A nanobody against a Brevundimonas ArsR/SmtB family regulator

The surface this nanobody covers is mostly helical, with a short strand and a loop along one side, and it mixes small alanines and larger hydrophobic side chains with acidic and polar ones. It belongs to a metalloregulator ArsR/SmtB family transcription factor from Brevundimonas, and the sequence used here may be just one domain of that protein.

Target sequence: MQPLSHPPDDALSLERIFHALGDPARLTIFRRIARGDGLACGEVCAVMPRSTLSVHTRILRDAGLIRSERRGKSVISRVRAEALEARFPGLLNLALTAPAVTFD

Starting nanobody, a VHH of 124 residues: QVQLVESGGGLVQAGGSLTLSCVASGRTISAAAMGWFRQAPGKEREFVAAINWNGSSTNYADSVKGRFTISRDDAKNTVYLQMNSLKPEETAVYYCAAEYSLRLLTKEEDFKYWGQGTQVTVSS

Predicted structure:
Amino acid sequence: MQPLSHPPDDALSLERIFHALGDPARLTIFRRIARGDGLACGEVCAVMPRSTLSVHTRILRDAGLIRSERRGKSVISRVRAEALEARFPGLLNLALTAPAVTFD
Amino acid sequence: QVQLVESGGGLVQAGGSLTLSCVASGRTISAAAMGWFRQAPGKEREFVAAINWNGSSTNYADSVKGRFTISRDDAKNTVYLQMNSLKPEETAVYYCAAEYSLRLLTKEEDFKYWGQGTQVTVSS
Repeated sequence: MQPLSHPPDDALSLERIFHALGDPARLTIFRRIARGDGLACGEVCAVMPRSTLSVHTRILRDAGLIRSERRGKSVISRVRAEALEARFPGLLNLALTAPAVTFD
Repeated sequence: QVQLVESGGGLVQAGGSLTLSCVASGRTISAAAMGWFRQAPGKEREFVAAINWNGSSTNYADSVKGRFTISRDDAKNTVYLQMNSLKPEETAVYYCAAEYSLRLLTKEEDFKYWGQGTQVTVSS
């Protein structure tokens, strides 16, 4: 029942976001979370072990890119799209659609 | 919480054009999937057009493709439906719908937020 910790909307920082997305695995995970939109990350990101996935999603969550909540044994993640668009217009679109080197 | 208000409906002759507007308040639509649906008297509400959150993807019911265009202006928190070459069978109440999702959504059950509708009447 205890929610996972997330930075507030007014504490989002560009440098932390760029650091979090500056890894091909994390960028791939971020894009899959966006595509899965409310599904358990294990369902959309099943290409890696749960412990590795948990580390990457924690980094994304701490940067403010995703919001996660526990639902039973699963963790459900969503992109914080409204907050990101409000603070950094255009950043989300670039992160989701620009050509990039990713796992798949 | 978002409120949607449609406008621009009215009476038009067959072959004419109308532009519907849907103004959102209380919350920005910049992260929302948007859609237009319509309901003729005695019929189920049916899909008309959809646009995803950044406008990169759209979808149309086969019956309106090539004649209707959905667009968005996130700075004005507004979605539009341009309707050209209108037919009498398109007489209906038109509804704007929203859901906070990064996907393109086309099914009625995908959308949580709905406007009150605006009447479009196409006379022959």

All structures here are computed, and each outcome reflects how a model rates the predicted interface, with nothing measured. Residues are numbered sequentially along each chain, without an antibody numbering scheme.

All three binder loops reach the target at the start. In CDR1, R27 forms a salt bridge with target E82, and A31 rests against target A81 and E82. In CDR2, W53 lies on target E85, L92 and N93, while N54 hydrogen-bonds to N93. In CDR3, L102 sits among target A34, V79, A81 and L92. Each variant is made from the best design so far, the incumbent, and compared with it. Changes always refer to the binder.

S101R, in CDR3, ranks lower than the starting design. The serine only grazes target D37, and with arginine the model finds no reliable placement for the binder. An arginine might be expected to pair with that aspartate, but target R78 is also nearby, so the added length and positive charge may be hard to accommodate.

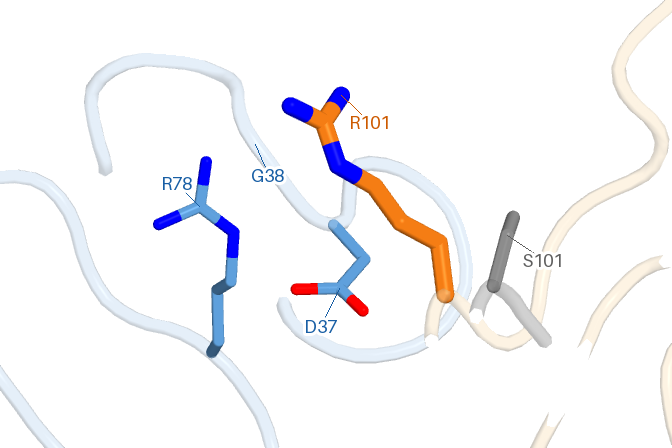
S101R near target D37, G38 and R78, with the old side chain in gray, the new one in orange and target residues in blue. In every panel, a dashed line is a polar contact in that particular model; the text counts only contacts that most of the models share.

With R27Y, predicted binding is much weaker. The arginine both packs against target E82 and pairs with its charge, whereas the tyrosine variant has no dependable pose. Tyrosine can donate a hydrogen bond but cannot form a salt bridge, which suggests that the charge matters here.

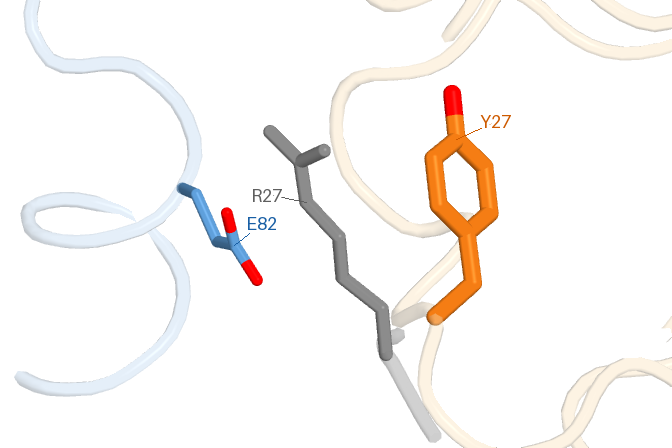
R27Y beside target E82, with the variant laid onto the earlier design's pose.

L102F ranks far lower. Leucine fits against the nonpolar patch of target A34, V79, A81 and L92, and phenylalanine leaves the placement of the binder uncertain. Both are hydrophobic, so the likely difficulty is shape: a flat, rigid ring may not fit where a branched side chain does.

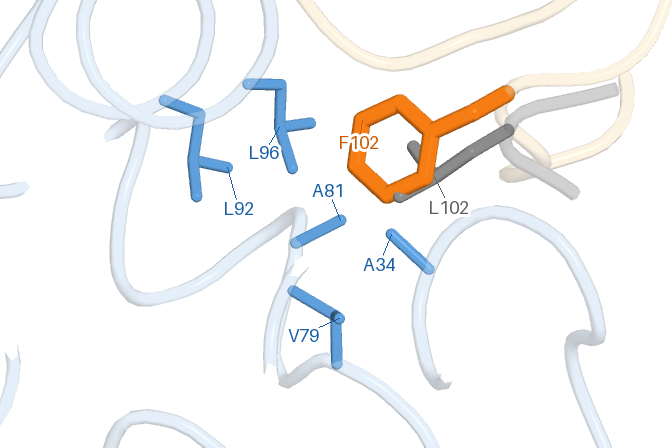
L102F among target A34, V79, A81, L92 and L96.

S101G leaves predicted binding about the same. Glycine brushes target D37 much as serine does, so the serine hydroxyl appears to contribute little. The starting design remains the incumbent.

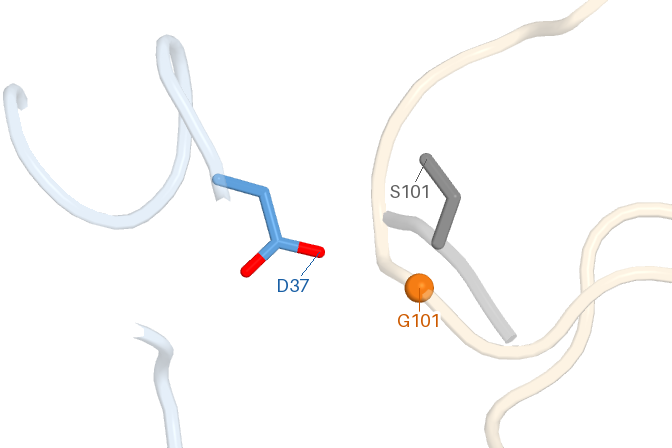
S101G beside target D37.

For W53M, predicted binding is far weaker. Tryptophan spreads its double ring across target E85, L92 and N93, and with methionine no convincing complex emerges. A thin, flexible chain probably cannot cover the same area.

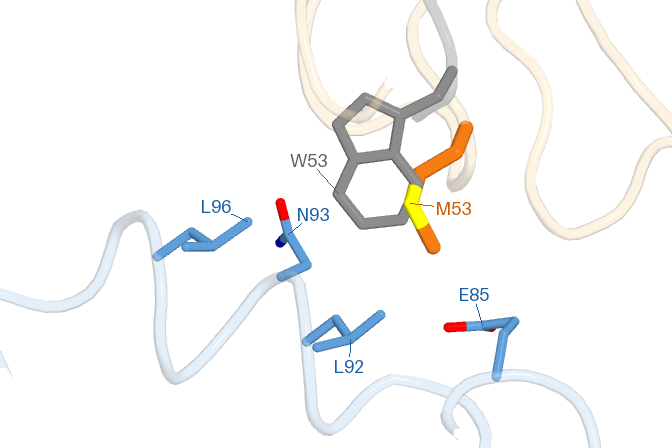
W53M near target E85, L92, N93 and L96.

W53L also ranks far lower. The tryptophan's contacts again give way to an uncertain pose. Taken with methionine, this suggests that hydrophobicity alone is not enough at position 53, and that the breadth of the ring, or perhaps its NH group, is important.

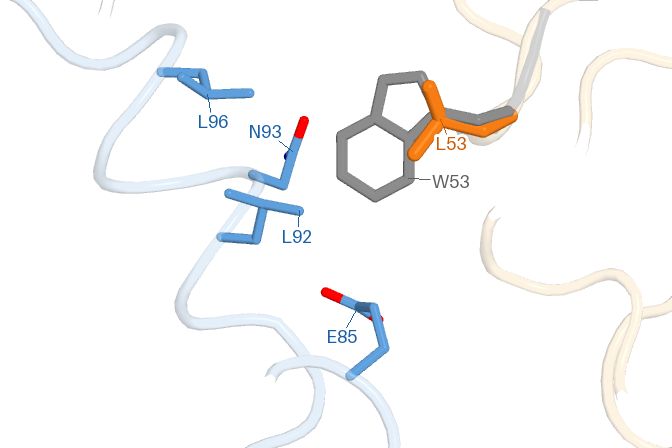
W53L near target E85, L92, N93 and L96, with the variant laid onto the earlier design's pose.

A31D makes predicted binding much weaker. The alanine's methyl group lies against target A81 and E82, and the aspartate variant cannot be placed with confidence. A carboxylate here would face a glutamate, so repulsion and the cost of burying a charge are plausible causes.

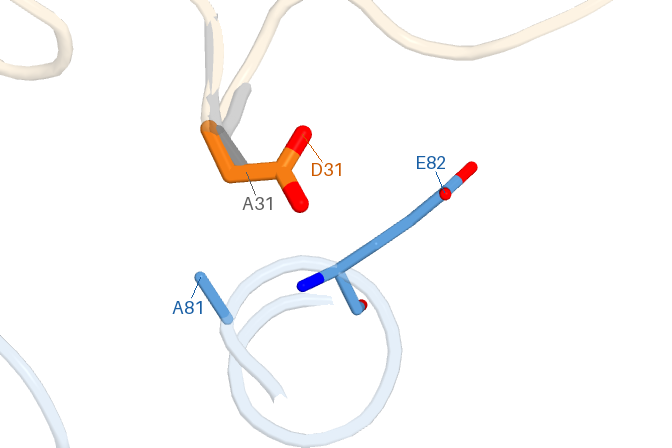
A31D beside target A81 and E82, with the variant laid onto the earlier design's pose.

L102Y ranks about level with the incumbent, though the binder adopts a different pose. Tyrosine gives up the leucine's contacts with target A34, V79 and A81. It packs instead on L92, N93 and L96, with a backbone hydrogen bond to N93. An aromatic ring is therefore tolerated, but apparently through rearrangement of the complex. With no gain, the change is not kept.

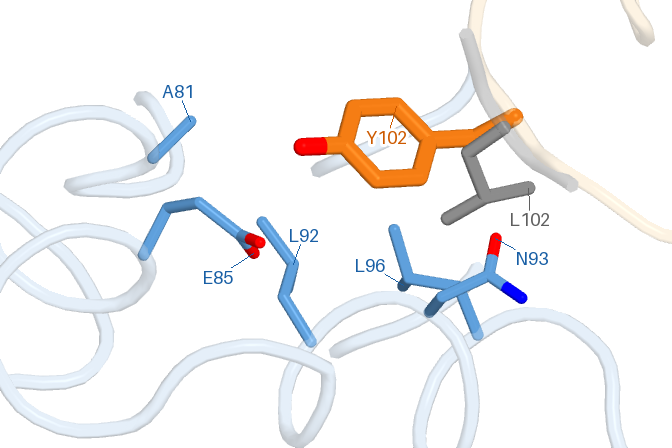
L102Y with target A81, E85, L92, N93 and L96, the old binder laid onto the new pose.

With A31V, predicted binding is stronger, and the pose shifts. Where alanine touches target A81 and E82, valine packs on E85, L92 and N93. Binder W53 leaves E85 and L92 and picks up T97. Binder R27 stops packing on E82, while Y100 begins to, and binder E99 comes close to that same glutamate, an unfavorable pairing of like charges. Valine adds nonpolar surface without the charge of aspartate, which may suit L92, but the benefit could come from the rearrangement as a whole. This variant becomes the incumbent.

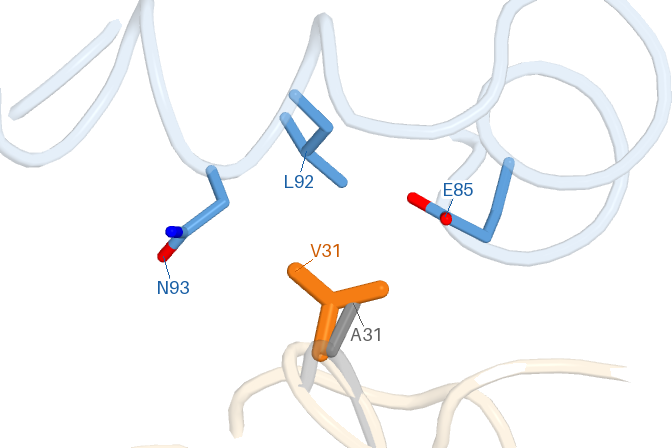
A31V with target E85, L92 and N93, the old binder laid onto the new pose.

Y113S, in CDR3, ranks lower than the A31V incumbent. The tyrosine packs on target E82 and hydrogen-bonds to it, while serine makes no lasting contact. The contacts of binder W53 with T97 and binder Y100 with E82 also disappear. Serine has a hydroxyl too, but presumably lacks the reach that the ring provides.

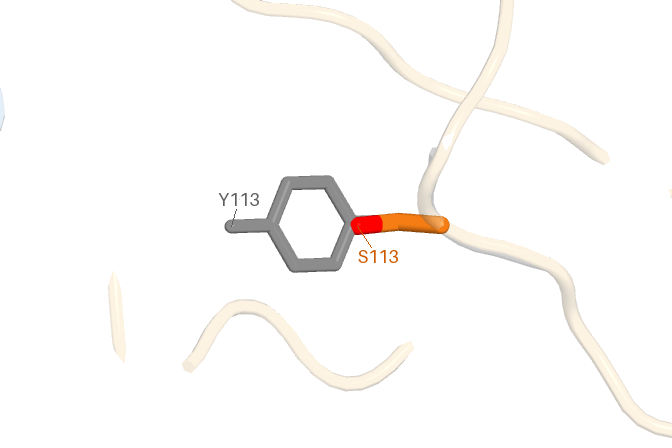
Y113S, with the old binder laid onto the new pose and no target residue close enough to draw.

S101N gives stronger predicted binding. In the shifted pose the serine only skims target A81, and asparagine does the same, so the contacts do not explain the gain. The change is kept, making the incumbent A31V/S101N.

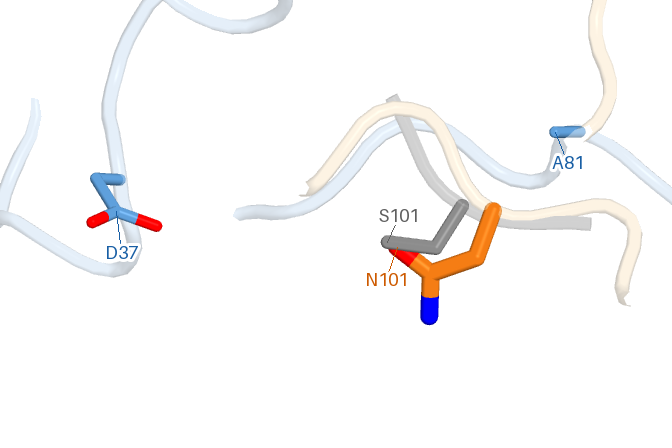
S101N near target D37 and A81.

A33S, in CDR1, ranks lower. Neither alanine nor serine holds a steady contact with the target, yet binder Y113 no longer packs on target E82. The effect is probably indirect, perhaps because the added hydroxyl disturbs how the binder's loops sit against one another.

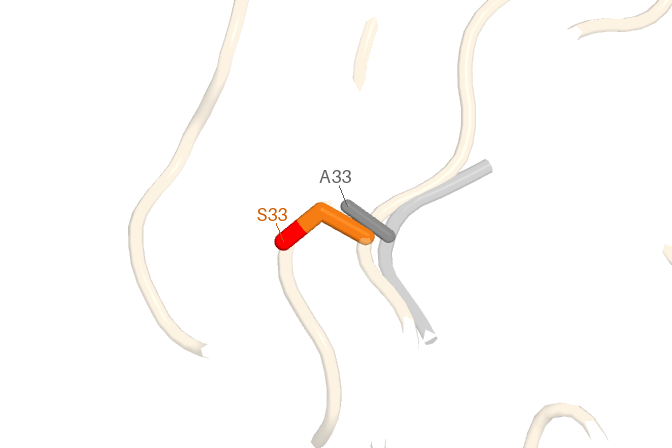
A33S, with no target residue close enough to draw.

Predicted binding is far weaker with Y100R. This CDR3 tyrosine lies across target A81, E82 and E85, and with arginine the model settles on no trustworthy pose. Two nearby glutamates might seem to invite a positive charge, but the result suggests that the ring's packing counts for more.

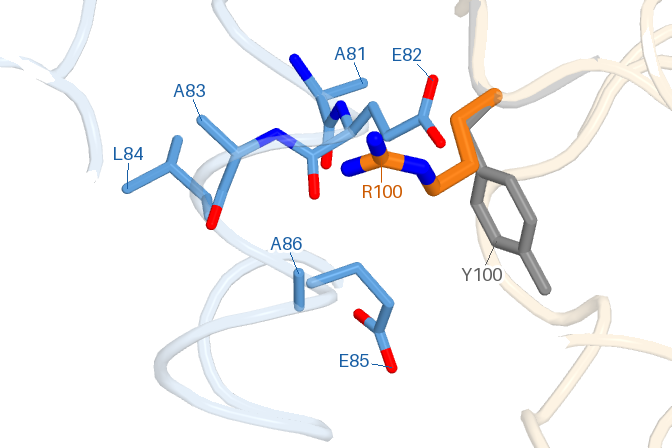
Y100R against target A81, E82, A83, L84, E85 and A86, with the variant laid onto the earlier design's pose.

S30A, in CDR1, ranks lower than the incumbent. Alanine packs on target N93, which serine hardly reaches, and binder Y100 gains a hydrogen bond between its backbone and that of target E82. However, three packing contacts are lost: binder R27 with E85, L102 with L96, and Y113 with E82. The losses across the interface seem to outweigh the gains.

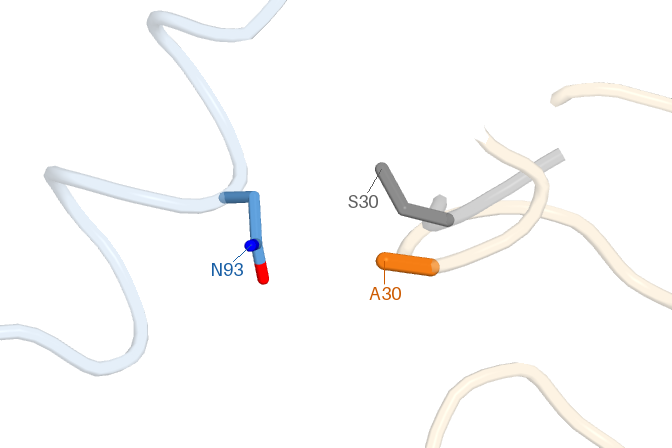
S30A beside target N93.

T28S, also in CDR1, makes predicted binding stronger. Threonine and serine both touch target E85 only lightly. The change removes a methyl group and keeps the hydroxyl, and the contacts offer no clear reason why that helps. It is carried forward, giving T28S/A31V/S101N as the incumbent.

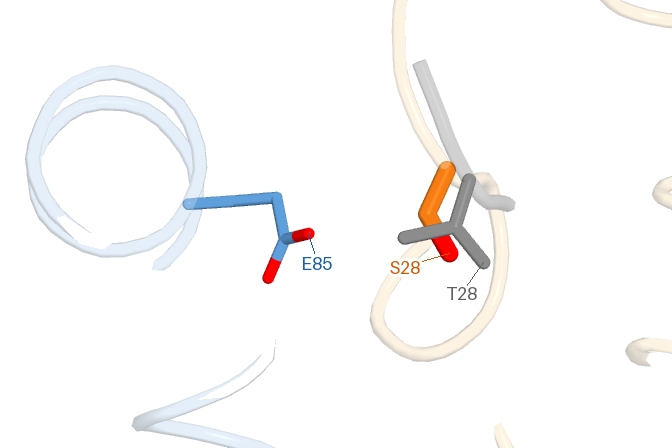
T28S beside target E85.

L102F, now made in this background, ranks far lower. The leucine packs on target A34, V79, A81 and L96. Phenylalanine shifts the pose and lies on L92, N93 and L96, with a backbone hydrogen bond to N93. Binder V31 loses its contacts with L92 and N93, and binder R27 its packing on E85, so the ring seems to displace the valine. These are the contacts tyrosine makes without penalty in the starting design, where position 31 is still alanine. Contacts alone do not explain why the two rings differ in that earlier background.

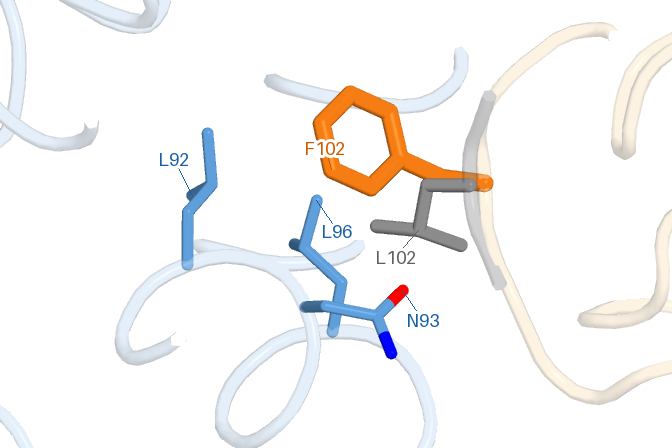
L102F with target L92, N93 and L96, the old binder laid onto the new pose.

The best design overall is T28S/A31V/S101N. It ranks far higher than the start, and its interface is predicted with confidence.

Final sequence: QVQLVESGGGLVQAGGSLTLSCVASGRSISVAAMGWFRQAPGKEREFVAAINWNGSSTNYADSVKGRFTISRDDAKNTVYLQMNSLKPEETAVYYCAAEYNLRLLTKEEDFKYWGQGTQVTVSS

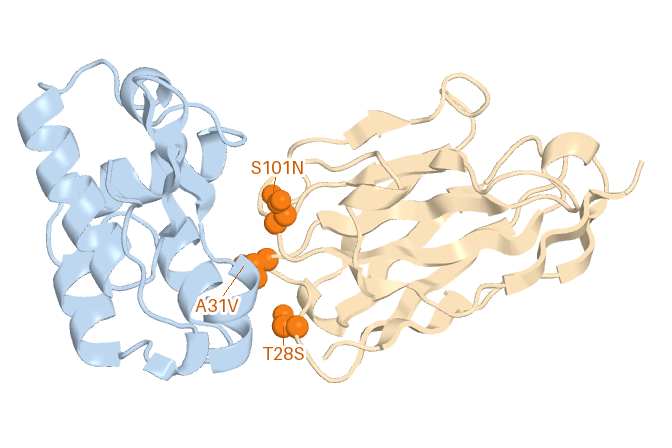
The whole final complex, with the target in pale blue, the binder in pale orange and the side chains that differ from the start as orange spheres.

Against this target, the predictions favor a binder that surrounds target E82 with positive charges and hydrogen-bonding partners. In the final model, binder R27 and K112 form salt bridges with it, and Y113 adds packing and a hydrogen bond. Binder R103 makes another salt bridge, with target D37. The roles of K112 and R103 are untested by any variant, as are the like-charge approaches of binder E99 to target E82 and binder R103 to target R78.

For packing, the predictions favor valine at binder position 31, against target E85, L92 and N93, and tryptophan at 53, against L96 and T97. They favor tyrosine at 100, across A81, E82 and E85, and leucine at 102, among A34, V79, A81 and L96. At the margins they prefer serine at 28 and 30, alanine at 33 and asparagine at 101, for less evident reasons. They argue against an acid at 31, phenylalanine at 102, losing the arginine at 27, and trading the rings at 53 or 113 for smaller side chains. They also discourage adding arginine at 100 or 101 simply because an acidic target residue is near.